An aspartate on a beta strand stands out from the largely hydrophobic site considered here, where strands meet a helix on a putative endonuclease from Bacteroidota. The binder is a nanobody, numbered sequentially along its chain and not by an antibody scheme. All structures and binding effects here are model predictions, not experimental findings.

Target: MFYVYILYSESLNVYYKGFTSNVEGRLESHLLGKSDFTSKAKDWKLVYTMDFETKRLALVEEKRLKKLNRASIEKIIAK

Starting nanobody: DVQLQASGGGSVQAGGSLRLSCVASQNSIFSGLSGWYRQVPGSQRERVALIFAGSTFYAGSVEGRFTISRDNAKNSIYLQMNNLKPEDSAVYYCRASYDGAYWGQGTQVTVSS

Modelled complex:
């Protein structure tokens, strides 16, 4: 399974969009602020996630989320 | 075949508590995206609580009242439901997404006023 996720940092007021097949490695690193971008804050929280059977489907969704403006992202999260 | 077995439903009065359990027939099934959904007749299943890499997500209607947890040694996830309301009455389904997507058979929760 492949997963798409959005993290939010209140301190930075920023949404981060990511994709992983390695939940325990990759996402946990991001939540702890140990990756290149997410190291800018320590208050990352998960606000959106979805699973996919294929990497291709997950990457299509990740690219879609990365193109959305903030208002559209906030509508997805509110669902 | 991976099987998820949900249990712990029942009838309680408003303000009461229930604890749901979901057991997987194989190891590591709850290591991906896991959670609880609920459905009332005539509606679509809705997300209640999710757990993903030690992070949790809750529907706004249950936040502060419900708690999801995972015990990998027991191949289980749980939903502690406190301060139950009649609106929480539904069939509750556990779901796991790891090497595939799997659903439990559901457990009925009924909250009377």
């Amino acid at each position: 399974m492949f997963y798409v996720y959005i993290l939010y940092s209140e301190s930075l007021n920023v949404y981060y969009k990511g994709f992983t097949s390695n939940v325990e490695g990759r996402l946990e690193s991001h939540l702890l602020g140990k990756s290149d971008f997410t190291s800018k804050a320590k208050d990352w929280k998960l606000v959106y996630t979805m699973d996919f059977e294929t990497k291709r489907l997950a990457l299509v969704e990740e690219k879609r989320l990365k193109k959305l403006n903030r208002a559209s992202i906030e509508k997805i999260i509110a669902k | 075949d991976v099987q998820l077995q949900a249990s712990g439903g029942g009838s309680v009065q408003a303000g009461g508590s229930l604890r749901l359990s979901c057991v997987a027939s194989q190891n590591s099934i709850f290591s991906g995206l896991s959670g609880w959904y609920r459905q009332v007749p005539g509606s679509q299943r809705e997300r209640v609580a999710l757990i993903f890499a030690g992070s949790t997500f809750y529907a706004g209607s249950v936040e502060g009242r419900f708690t999801i947890s995972r015990d990998n040694a027991k191949n289980s996830i749980y939903l502690q439901m406190n301060n139950l309301k009649p609106e929480d009455s539904a069939v509750y389904y556990c779901r796991a997404s790891y090497d595939g997507a799997y659903w439990g058979q559901g457990t009925q929760v009924t909250v009377s006023s």

At the start, binder Leu33 in CDR1 rests on target Tyr3, Thr49 and Asp51, while Phe52 in CDR2 lies between the helix and strands. In CDR3, Arg95 and Ser97 engage that same aspartate. Each round alters the working design, the best so far.

Round 1. Is binding better after changing binder phenylalanine 52 to methionine and glycine 100 to serine?

Result: No, it is predicted to be far worse. Phe52 covers target Tyr3, Tyr5, Val23, Leu27, Leu46 and Thr49, whereas Gly100 in CDR3 only grazes Met1. The variant has no reliable pose. Flexible methionine may fill the hydrophobic patch poorly, but either substitution could be responsible.

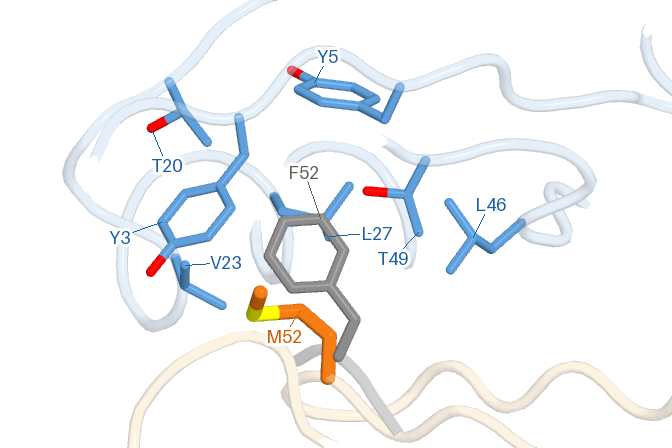
Phenylalanine 52 to methionine, overlaid on the earlier pose near target Tyr3, Tyr5 and Leu27, with the old side chain gray, the new orange and target residues blue. Dashes in these pictures mark polar contacts in a single prediction; only those that persist from model to model count as bonds in the text.

Round 2. With binder serine 97 changed to glycine, would the nanobody hold on more firmly?

Result: No, much less firmly, the model predicts. Ser97 hydrogen-bonds to target Asp51 and, through its backbone, to Tyr3. Glycine removes the hydroxyl and loosens the loop, which may explain why no dependable complex emerges.

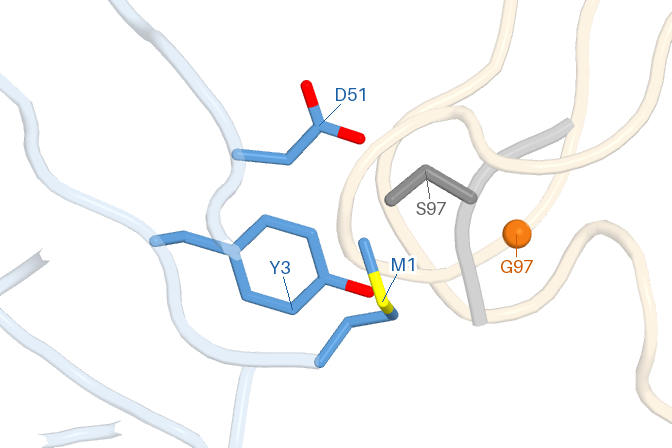
Serine 97 to glycine, overlaid near target Tyr3 and Asp51.

Round 3. What affinity change is expected from binder phenylalanine 52 to asparagine, glycine 100 to lysine and alanine 101 to methionine?

Result: A large predicted decrease. Asparagine brings a polar amide to a greasy patch, and long side chains replace two small CDR3 residues that skim target Met1. The pose becomes uncertain, and the effects cannot be separated.

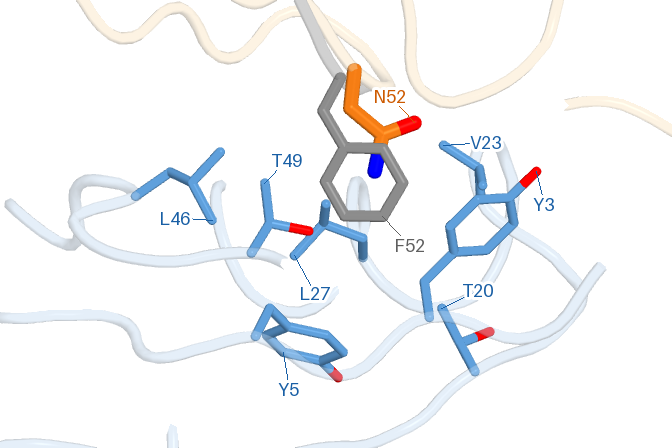
Phenylalanine 52 to asparagine, overlaid near target Tyr3, Val23 and Leu27.

Round 4. Gain, loss or no change from binder phenylalanine 52 to leucine and aspartate 99 to serine?

Result: A predicted loss. Leucine keeps position 52 hydrophobic, while serine removes a charge from a CDR3 residue that hardly reaches target Met1. No trustworthy pose remains to show which matters.

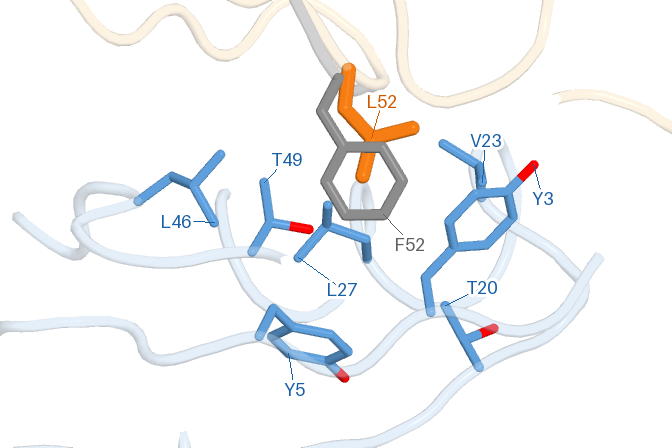
Phenylalanine 52 to leucine, overlaid near target Tyr3, Leu27 and Leu46.

Round 5. Does changing binder phenylalanine 52 to leucine, tyrosine 98 to aspartate and aspartate 99 to glycine strengthen binding?

Result: No, predicted binding gets much weaker. Tyr98 makes a backbone-to-backbone hydrogen bond with target Met1. Aspartate could in principle keep it, but changing two neighbours may reshape the loop. The variant's placement is unresolved, and no substitution is isolated.

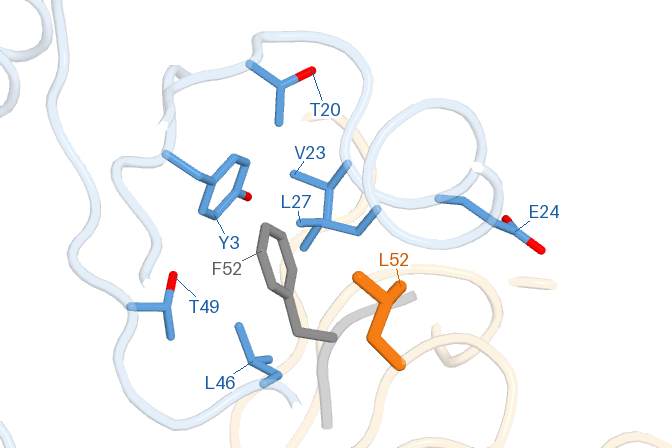
Phenylalanine 52 to leucine, shown with target Tyr3, Val23 and Leu27.

Round 6. True or false: binder arginine 95 to lysine with serine 97 to tyrosine strengthens binding.

Result: False; modelled binding weakens greatly. Arg95 forms a salt bridge with target Asp51, beside the hydrogen bond from Ser97. Lysine keeps the charge with different reach, and tyrosine is far bulkier than serine. Either could disrupt this polar cluster, though no clear pose shows how.

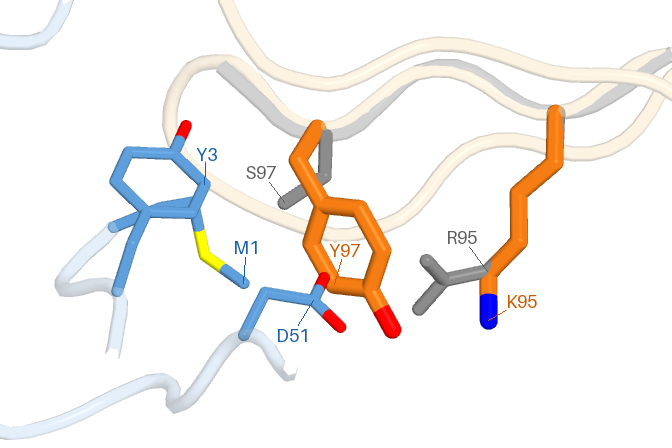
Serine 97 to tyrosine and arginine 95 to lysine, overlaid near target Tyr3 and Asp51.

Round 7. Is binding better after binder phenylalanine 52 to histidine, alanine 53 to glutamate and aspartate 99 to glutamate?

Result: No, it is computed to be far worse, without a settled pose. Ala53 sits against target Val23 and Leu27, on a helix that also carries Glu24 and Glu28. An acid and a polar ring may suit that surface badly, although the longer side chain at 99 could also contribute.

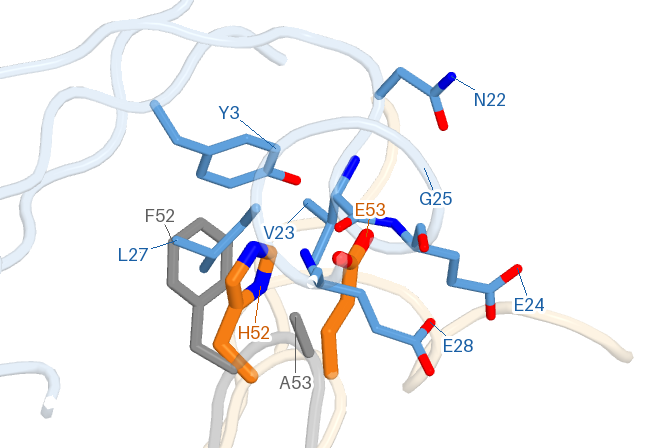
Phenylalanine 52 to histidine and alanine 53 to glutamate, overlaid near target Val23, Glu24, Leu27 and Glu28.

Round 8. Would the nanobody grip more firmly with its glycine 32 changed to asparagine, phenylalanine 52 to proline and serine 97 to threonine?

Result: No, less firmly, by prediction. Gly32 in CDR1 brushes target Tyr3 and Val23. Asparagine adds bulk there, proline constrains CDR2, and threonine adds a methyl beside the hydroxyl at 97. With the pose in doubt, the cause stays open.

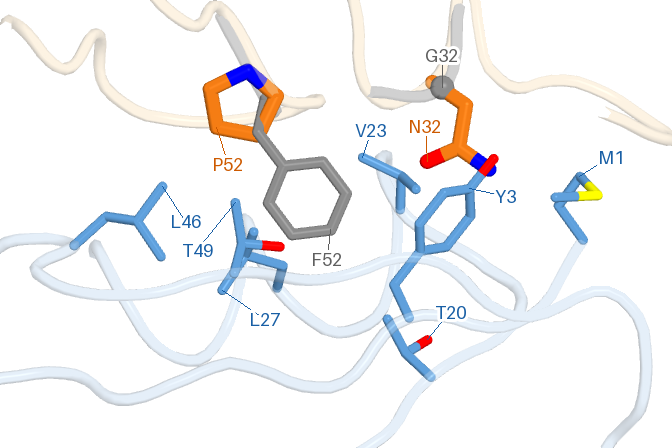
Phenylalanine 52 to proline and glycine 32 to asparagine, overlaid near target Tyr3, Val23 and Leu27.

Round 9. What is the expected affinity change for binder alanine 101 to valine?

Result: None to speak of. Like alanine, valine only grazes target Met1, so its extra carbons apparently find little to cover. The working design keeps alanine.

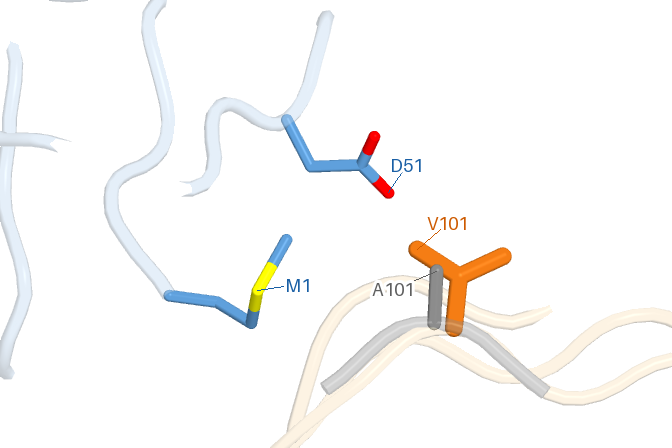
Alanine 101 to valine, shown with target Met1 and Asp51.

Round 10. Gain, loss or no change from binder aspartate 99 to proline?

Result: A large predicted loss, with no reliable pose. The faint contact between Asp99 and target Met1 does not explain this. Aspartate may instead support the loop shape that positions Ser97 and Tyr98.

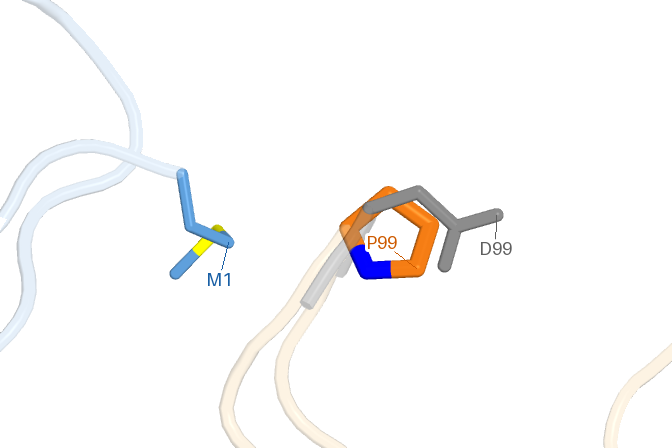
Aspartate 99 to proline, overlaid near target Met1.

Round 11. Does binder aspartate 99 to glycine strengthen binding?

Result: No, predicted binding is much weaker, and the pose is again uncertain. Flexible glycine fares as poorly as rigid proline, suggesting that the aspartate side chain itself matters. This substitution could also account for the loss in round 5.

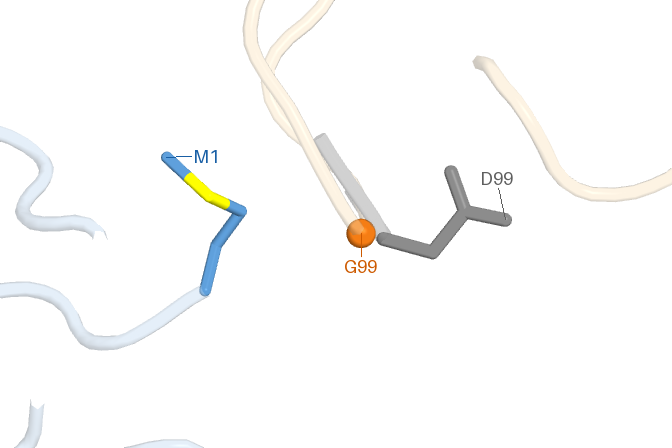
Aspartate 99 to glycine, overlaid near target Met1.

Round 12. True or false: binder glycine 32 to leucine with aspartate 99 to isoleucine strengthens binding.

Result: False; computed binding falls sharply. Two lightly contacting residues become bulky and hydrophobic, and no convincing complex forms. Leucine might crowd target Tyr3 and Val23, but losing Asp99 may be enough.

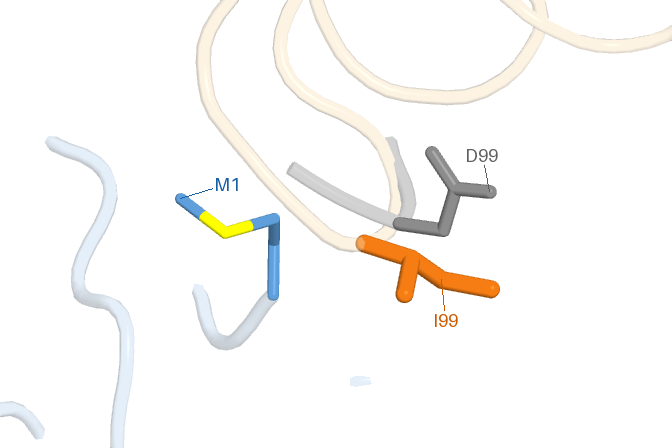
Aspartate 99 to isoleucine, overlaid near target Met1.

Round 13. Is binding better after binder serine 31 to arginine?

Result: Not better; predicted binding is about the same. Ser31 in CDR1 skims target Val23 and Glu24. Arginine lies against Glu24, and binder Ser97 gains contact with Met1. Despite the opposite charges, no salt bridge appears, which may explain the lack of benefit. Serine stays.

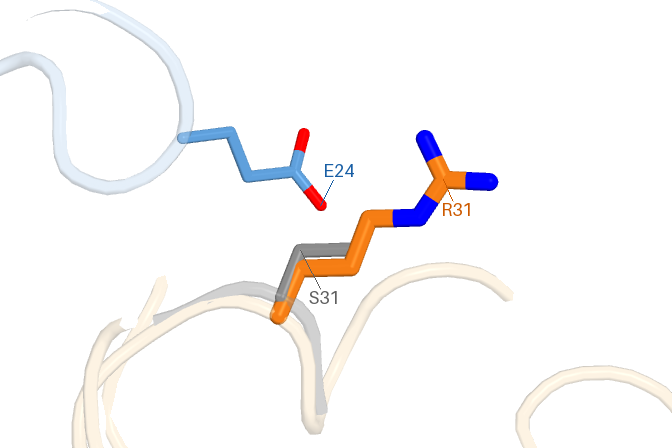
Serine 31 to arginine, shown with target Glu24.

Round 14. With binder glycine 32 changed to leucine and aspartate 99 to tyrosine, would the hold be firmer?

Result: No, it is predicted to be far looser, with no dependable pose. An aromatic ring near target Met1 does not rescue the pairing seen in round 12. Since Asp99 is again replaced, the effect of Leu32 remains unknown.

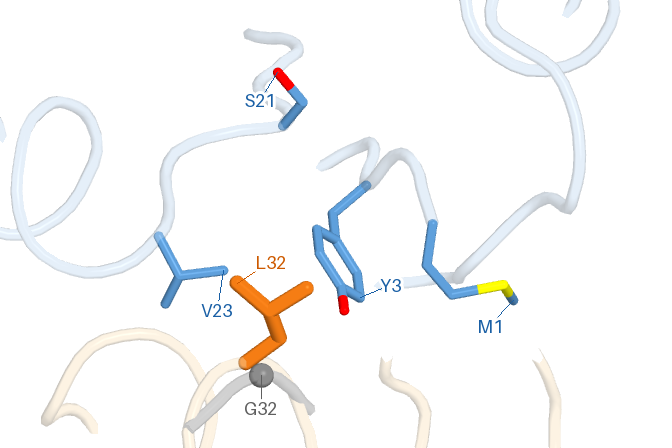
Glycine 32 to leucine, overlaid near target Tyr3 and Val23.

Round 15. What affinity change is expected from binder phenylalanine 57 to leucine and alanine 101 to valine?

Result: A predicted increase, and both substitutions enter the working design. Phe57 in CDR2 hardly touches target Val47, whereas leucine settles against it. Val101 just brushes Met1 and Asp51. Binder framework residue Arg47 loses its hydrogen bond to the target's Thr49 backbone. Because valine alone changed little, leucine probably supplies the gain by fitting the strand more closely.

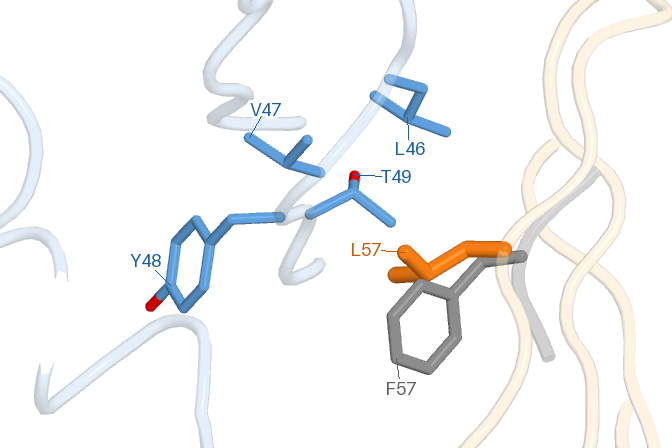
Phenylalanine 57 to leucine, shown with target Leu46, Val47 and Tyr48.

Round 16. Gain, loss or no change from binder glycine 32 to arginine and phenylalanine 52 to tryptophan?

Result: A large predicted loss. Both original residues face target Tyr3 and Val23, and both replacements are bigger. Crowding is plausible, but the variant's uncertain placement leaves that untested.

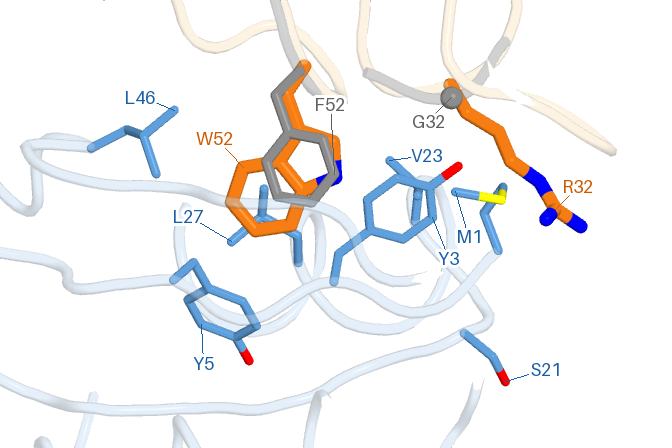
Phenylalanine 52 to tryptophan and glycine 32 to arginine, overlaid near target Tyr3, Val23 and Leu27.

Round 17. Does binder phenylalanine 52 to leucine strengthen binding?

Result: Yes, it strengthens predicted binding and is carried forward. Leucine keeps target Tyr3, Val23, Leu27 and Leu46 while giving up Tyr5 and Thr49. Binder Arg47 regains its hydrogen bond to the Thr49 backbone, and binder Leu57 reaches target Tyr48. The smaller side chain may let the surfaces seat better. Rounds 4 and 5 paired this substitution with loss of Asp99, a likely source of their decline, though they also lacked Leu57 and Val101.

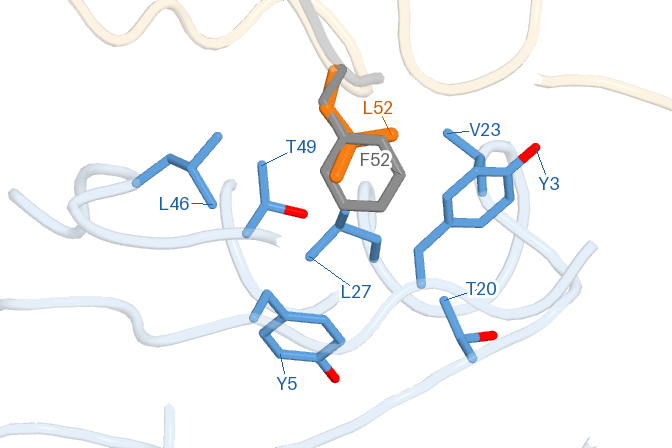
Phenylalanine 52 to leucine, shown with target Tyr3, Val23, Leu27 and Leu46.

Round 18. True or false: binder alanine 53 to glycine, glycine 54 to proline and serine 55 to phenylalanine together strengthen binding.

Result: True, predicted binding improves, and all three are kept. Gly53 eases off target Leu27, while position 54, formerly without steady contact, now meets Leu27, Glu28 and Leu31. Ser55 touched Leu31 and hydrogen-bonded to the Leu46 backbone. Phenylalanine gives up that bond and spreads across Leu7, Leu27, Leu31, Trp44, Lys45 and Leu46. Broader hydrophobic burial probably outweighs the lost bond, but no single substitution can be credited.

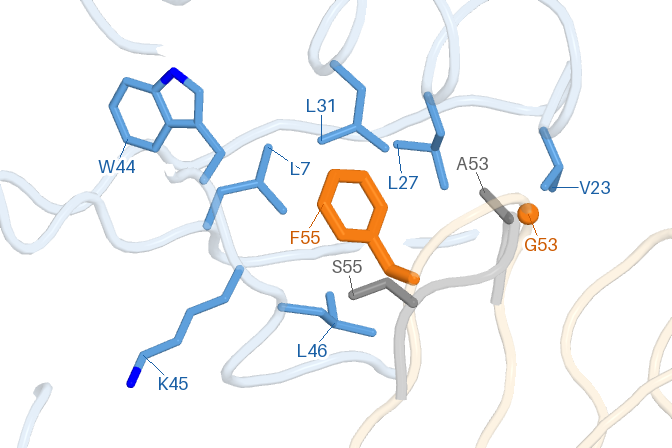
Serine 55 to phenylalanine and alanine 53 to glycine, shown with target Leu7, Leu27, Leu31, Trp44 and Leu46.

The best design overall carries Leu52, Gly53, Pro54, Phe55, Leu57 and Val101. It is predicted to bind far better than the start, with a confidently modelled interface.

Final nanobody: DVQLQASGGGSVQAGGSLRLSCVASQNSIFSGLSGWYRQVPGSQRERVALILGPFTLYAGSVEGRFTISRDNAKNSIYLQMNNLKPEDSAVYYCRASYDGVYWGQGTQVTVSS

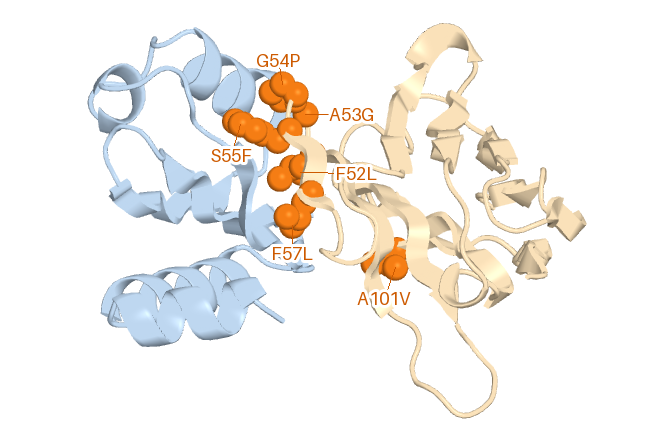
The final complex, with the target pale blue, the binder pale orange and side chains that differ from the start as orange spheres.

The predictions favor a binder that covers this target's helix and neighbouring strands with well-fitted hydrophobic side chains. In CDR2, that means leucine at 52 against target Tyr3, Val23, Leu27 and Leu46, the Gly53, Pro54 and Phe55 combination reaching toward Leu31 and Trp44, and leucine at 57 along Leu46 to Tyr48. Binder Leu33 and Arg47, never varied, add packing and a hydrogen bond around target Thr49.

At target Asp51, they favor keeping the binder's positively charged Arg95 and small, hydroxyl-bearing Ser97, with the Tyr98 backbone paired to target Met1. They argue against replacing binder Asp99, however little it touches. Polar or oversized residues at 52, an acid at 53 and side chains at 32 also merit caution, though these were only tried alongside other substitutions.